Mutations in a minibinder against an AsnC/Lrp family protein

The target was the transcription regulator AsnC/Lrp ligand binding domain-containing protein.

Target sequence: MVTAIVFVNAETDRIPEVAQEIADLDGVTEVYSVTGAIDLVAMVRVRELDDLSAVVSDRLNKVGGIIETETHIAFRAFSKHDLEAAFSLGS

Starting binder sequence: SPDWSNYDITVVLIVPDKNGKRVSLQILEAYLDEDDHNILVVRFLDLDGVLREVRIDLTEVPFIGNVGIITVKDDNGNPVMAVVVAEPKQ

Co-folded model of the target and the binder:
Amino acid sequence: MVTAIVFVNAETDRIPEVAQEIADLDGVTEVYSVTGAIDLVAMVRVRELDDLSAVVSDRLNKVGGIIETETHIAFRAFSKHDLEAAFSLGS
Amino acid sequence: SPDWSNYDITVVLIVPDKNGKRVSLQILEAYLDEDDHNILVVRFLDLDGVLREVRIDLTEVPFIGNVGIITVKDDNGNPVMAVVVAEPKQ
Repeated sequence: MVTAIVFVNAETDRIPEVAQEIADLDGVTEVYSVTGAIDLVAMVRVRELDDLSAVVSDRLNKVGGIIETETHIAFRAFSKHDLEAAFSLGS
Repeated sequence: SPDWSNYDITVVLIVPDKNGKRVSLQILEAYLDEDDHNILVVRFLDLDGVLREVRIDLTEVPFIGNVGIITVKDDNGNPVMAVVVAEPKQ
């Protein structure tokens, strides 16, 4: 499972519509409206890195009203408890 | 403050490269400090390949929903932008 955080800058008039269209894409699990230099943050979760390209390059970047995107691969933090649970594989 | 051990926490560390472009750093491990679960410890390689650490006080992160963006200083005094996503476990 690969998690990416996508920063999105969008035309001011279209931020809510852009957020909704991004949220409707397969592989996008959450979209947050933030303040400052970045308009939206989208969480993308896919099985493999190649699937990330399909979501971002082929679909997300084609949403009308997007000015710019930046994609960053995220790291999941764990407690000791979480690591033991994750590697137990259903036992 | 929340019990952060009840959250799924995802983090990205971002710095400017030599041209000012934002790039993400390679994280090696991230975990809640055993003595203070408000502290997210993130160990990473800087752009020169040197092992560094940031300590992020999650109570100071300005979350909007589940996402917060904060700039912290690493263990060498260099600023690092952290994007923290904290989602309640089921």

All structures here were predicted, and all changes in binding were computed by a model rather than measured.

Variant 1. I9V and K89R were made in the starting binder, where Ile9 lay against target Ala77, sharing a backbone hydrogen bond, and Lys89 formed a salt bridge with target Asp82. The ranking hardly moved, so neither was kept. Those contacts all survived, and Arg89 added a hydrogen bond to target Ser79, perhaps offset by the nearby positive charge of target Arg76.

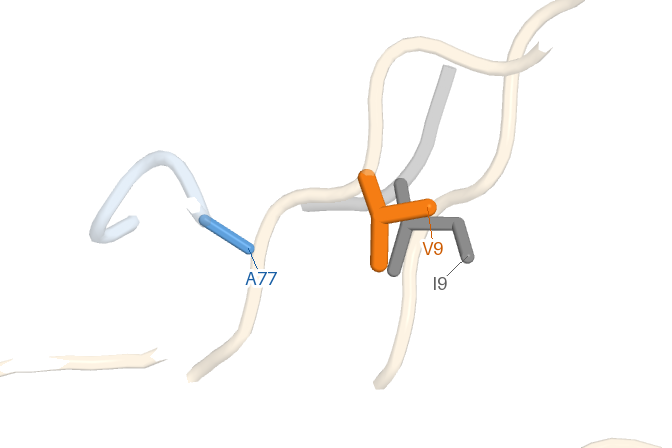
I9V beside target Ala77, with the old side chain gray, the new one orange and the target blue. Each close-up shows one of several predicted models, with close polar atoms joined by dashes; a bond that most other predictions lack is treated as absent in the text.

Variant 2. R22H replaced an arginine salt-bridged to target Glu70, and E29M a glutamate that grazed target Phe75. The variant ranked worse than the start. It could not be placed reliably, but mostly uncharged histidine would probably pair less well with Glu70.

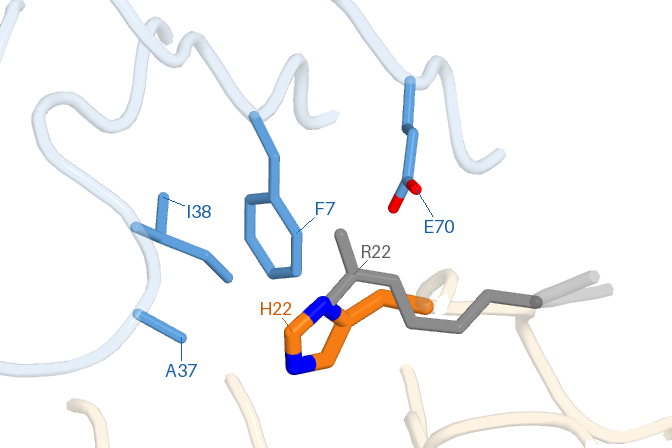
R22H with target Phe7, Ala37, Ile38 and Glu70.

Variant 3. I69D changed a residue in the binder's sixth strand that had no consistent target contact. By the model, binding became less likely. The pose was uncertain and the contacts offered no explanation, though aspartate may have unsettled the strand.

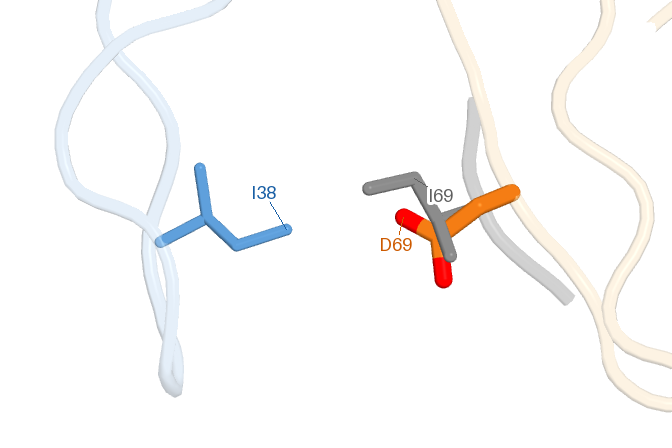
I69D with target Ile38.

Variant 4. D8Y replaced the salt-bridge partner of target Arg76, while L28F altered a leucine that brushed target Phe75. The result was about level with the start, which remained the running best. Tyr8 rested against Arg76, possibly compensating for the lost charge pair, and Phe28 stayed peripheral.

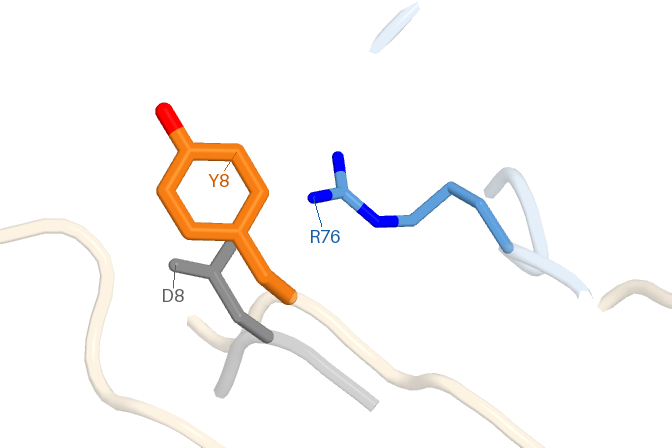
D8Y with target Arg76.

Variant 5. A30V enlarged a third-strand alanine that sat against target Phe75 and Ala77 and shared a backbone hydrogen bond with Phe78. It ranked worse. No dependable pose emerged, but branched valine may have been too bulky where the backbones met.

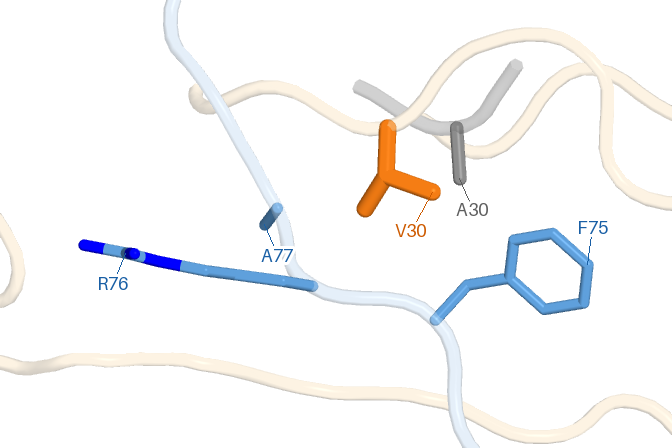
A30V with target Phe75, Arg76 and Ala77.

Variant 6. I9L reshaped the first-strand side chain lying on target Ala77. Binding was about as likely as before, by the model, and the mutation was not kept. Leu9 lost the packing but held the backbone hydrogen bond, suggesting that the backbone mattered more here.

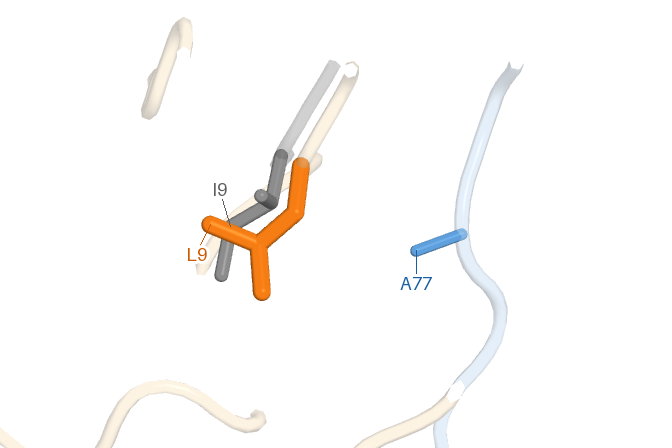
I9L with target Ala77.

Variant 7. D8Y again replaced the partner of target Arg76, now with V12T, at a valine nestled among target Ile5, His72 and Ala74. The pair ranked worse and gave no reliable pose. Since D8Y had been tolerated in variant 4, the likelier cause was threonine's hydroxyl entering a largely nonpolar patch.

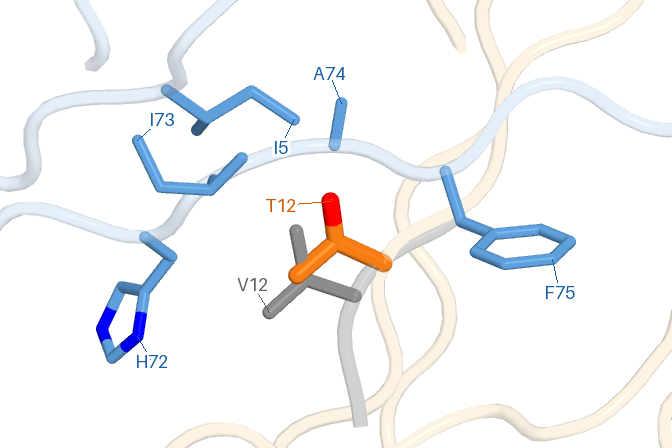
V12T with target Ile5, His72, Ile73, Ala74 and Phe75.

Variant 8. R22I exchanged the arginine paired with target Glu70, and V67I enlarged a valine touching target Tyr32. The model judged this variant less likely to bind and left its placement uncertain. Isoleucine cannot form a salt bridge, although either mutation could have been responsible.

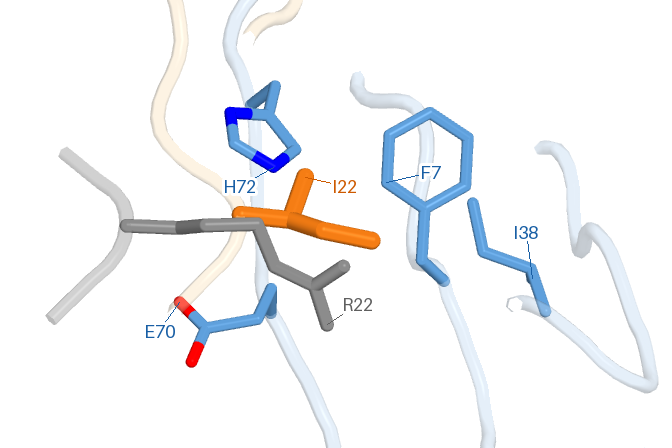
R22I with target Phe7, Ile38, Glu70 and His72.

Variant 9. R22A and E29D shortened the partner of target Glu70 and the glutamate at the edge of target Phe75. This variant ranked far worse, with no trustworthy pose. Alanine lacks both the charge and the reach of arginine, a plausible cost that could not be separated from that of Asp29.

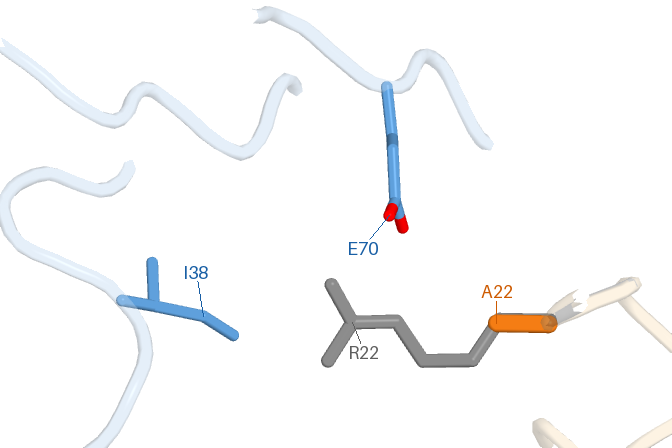
R22A laid onto the earlier design's pose, with target Ile38 and Glu70.

Variant 10. I9A and I27A trimmed isoleucines resting on target Ala77 and Phe75, respectively. Predicted binding became less likely, leaving the start as the running best. The new contacts were uncertain, but two methyl groups would presumably cover less of this nonpolar surface.

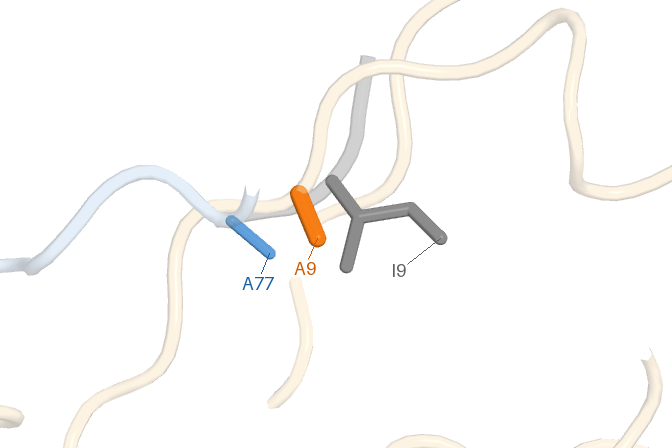
I9A laid onto the earlier design's pose, with target Ala77.

Variant 11. V67L changed the sixth-strand valine that touched target Tyr32. It ranked better and became the running best. Leu67 reached target Val41 as well as Tyr32, and binder Leu32 gained a backbone hydrogen bond with target Phe78. Leucine, branching farther from the backbone than valine or isoleucine, probably fitted this face of the target's sheet more closely.

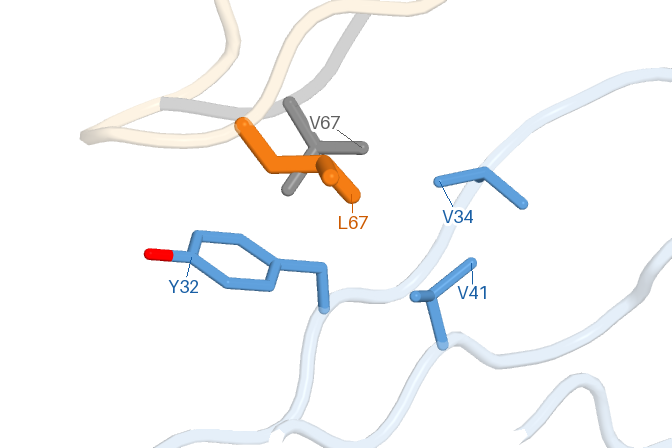
V67L with target Tyr32, Val34 and Val41.

Variant 12. With Leu67 in place, I27V shortened the loop residue lying on target Phe75. It ranked worse than the running best. Val27 still met Phe75, but the bond between binder Leu32 and target Phe78 disappeared, hinting that the larger side chain helped seat this region.

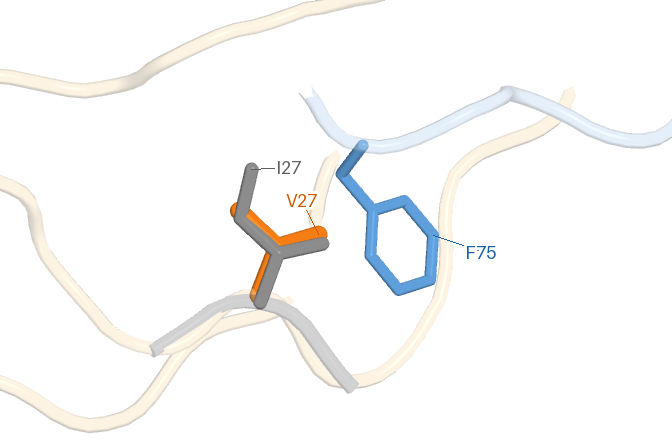
I27V with target Phe75.

Variant 13. T10I replaced a first-strand threonine lying against target Phe75 and Arg76. N66K replaced a loop asparagine with a hydrogen bond to target Glu30 and a backbone hydrogen bond to Tyr32. The variant was more likely to bind, by the model, and both mutations were carried forward. Ile10 added target Thr3 and Ala74, while Lys66 formed a salt bridge with Glu30 and kept the Tyr32 bond. Broader packing, charge pairing or both may have helped.

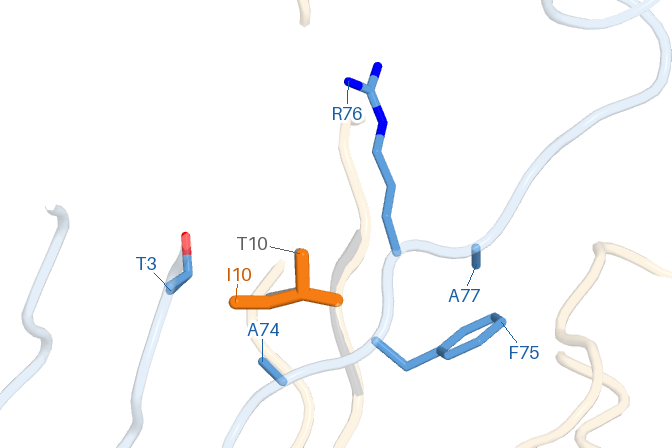
T10I with target Thr3, Ala74, Phe75, Arg76 and Ala77.

Variant 14. R22M replaced an arginine that now lay along target Phe7 and Ile38 while pairing with Glu70, and G65F replaced a loop glycine skimming target Tyr32. Together they ranked worse. Met22 only grazed target Glu70 and His72, and Phe65 leaned on target Glu30. Binder Lys66 lost its Tyr32 bond and Leu67 its contact with target Val41, so a displaced loop may have compounded the missing salt bridge.

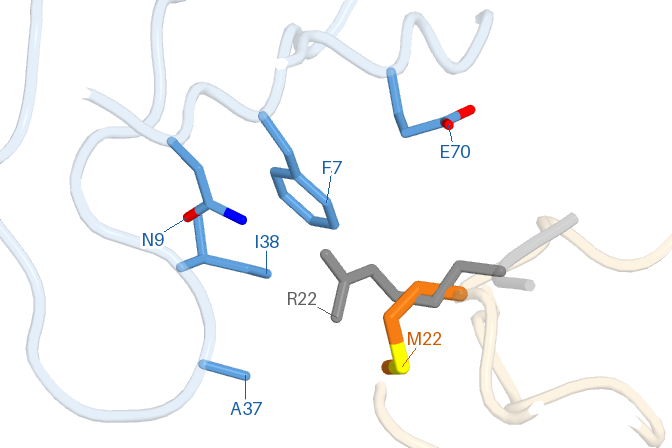
R22M with target Phe7, Asn9, Ala37, Ile38 and Glu70.

Variant 15. I10W enlarged the residue touching target Thr3, Ala74, Phe75 and Arg76, while I64D changed a loop isoleucine that scarcely reached target Tyr32. The pair ranked better, giving a new running best. Trp10 kept those neighbours and added target Arg45, and Asp64 settled against Tyr32. A broad indole ring suits a surface of aromatic and arginine side chains, though neither mutation was tested alone.

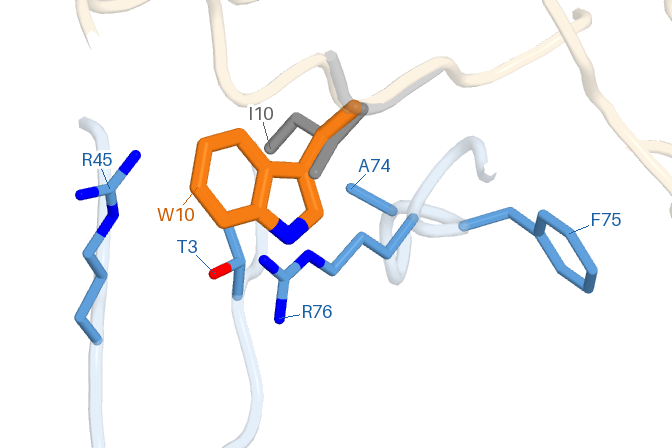
I10W with target Thr3, Arg45, Ala74, Phe75 and Arg76.

Variant 16. R22V and S24G altered the second strand, where Arg22 met target Phe7, Ile38 and Glu70, and Ser24 hydrogen-bonded to target His72. By the model, binding became far less likely. Val22 and Gly24 made only glancing contacts, and binder Met81 left Phe7. Binder Asp64 gained a backbone hydrogen bond to target Tyr32, but Lys66 approached the like charge of target Arg45. Losing two neighbouring polar anchors probably loosened this side of the interface.

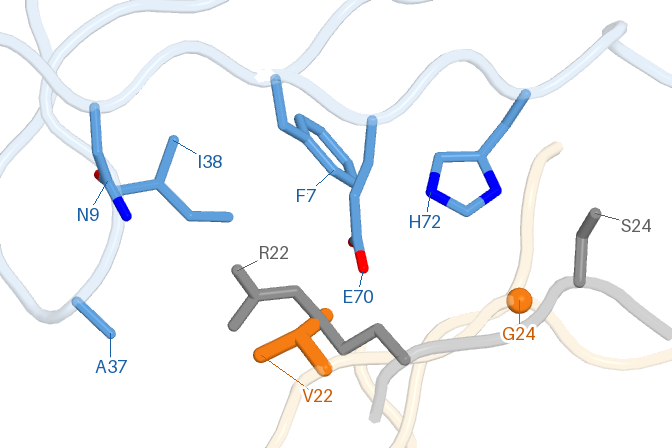
R22V and S24G with target Phe7, Asn9, Ala37, Ile38, Glu70 and His72.

The best design overall was variant 15, which carried T10W, I64D, N66K and V67L relative to the start. It ranked far better than the start, and its interface was predicted with confidence.

Final binder sequence: SPDWSNYDIWVVLIVPDKNGKRVSLQILEAYLDEDDHNILVVRFLDLDGVLREVRIDLTEVPFDGKLGIITVKDDNGNPVMAVVVAEPKQ

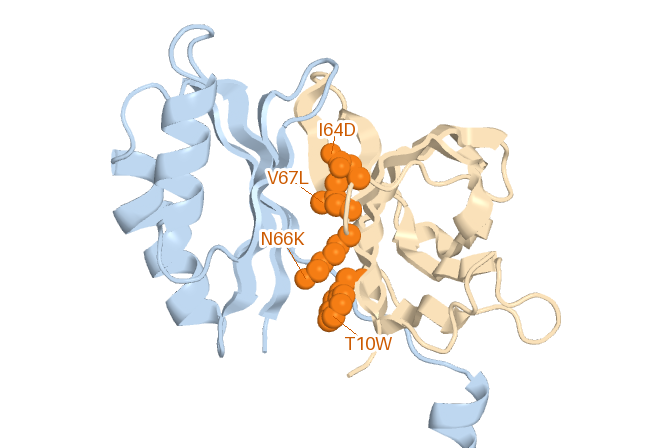
The final complex, with the target pale blue, the binder pale orange and side chains that differ from the start as orange spheres.

The predictions favored a binder whose backbone at positions 9, 11 and 30 paired with target Ala77, Phe75 and Phe78, respectively. Around that pairing they favored a small alanine at 30, isoleucine at 27 and, probably, nonpolar valine at 12. Binder Ile14, Met81, Val83 and Val85, never varied, covered target Ile5, Phe7 and Met43.

Leucine at 67, against target Tyr32 and Val41, was the only gain isolated by a single mutation. A large hydrophobic residue at 10, lysine at 66 opposite target Glu30, and aspartate at 64 were favored in combinations. The best design also retained Arg22 opposite target Glu70 and Ser24 beside target His72. Every variant lacking Arg22 ranked worse, although each carried a second mutation.

Binder positions 8, 9, 28 and 89 tolerated some change. The predictions argued against giving up the long positive side chain at 22, crowding position 30, shortening 27 or placing aspartate at 69.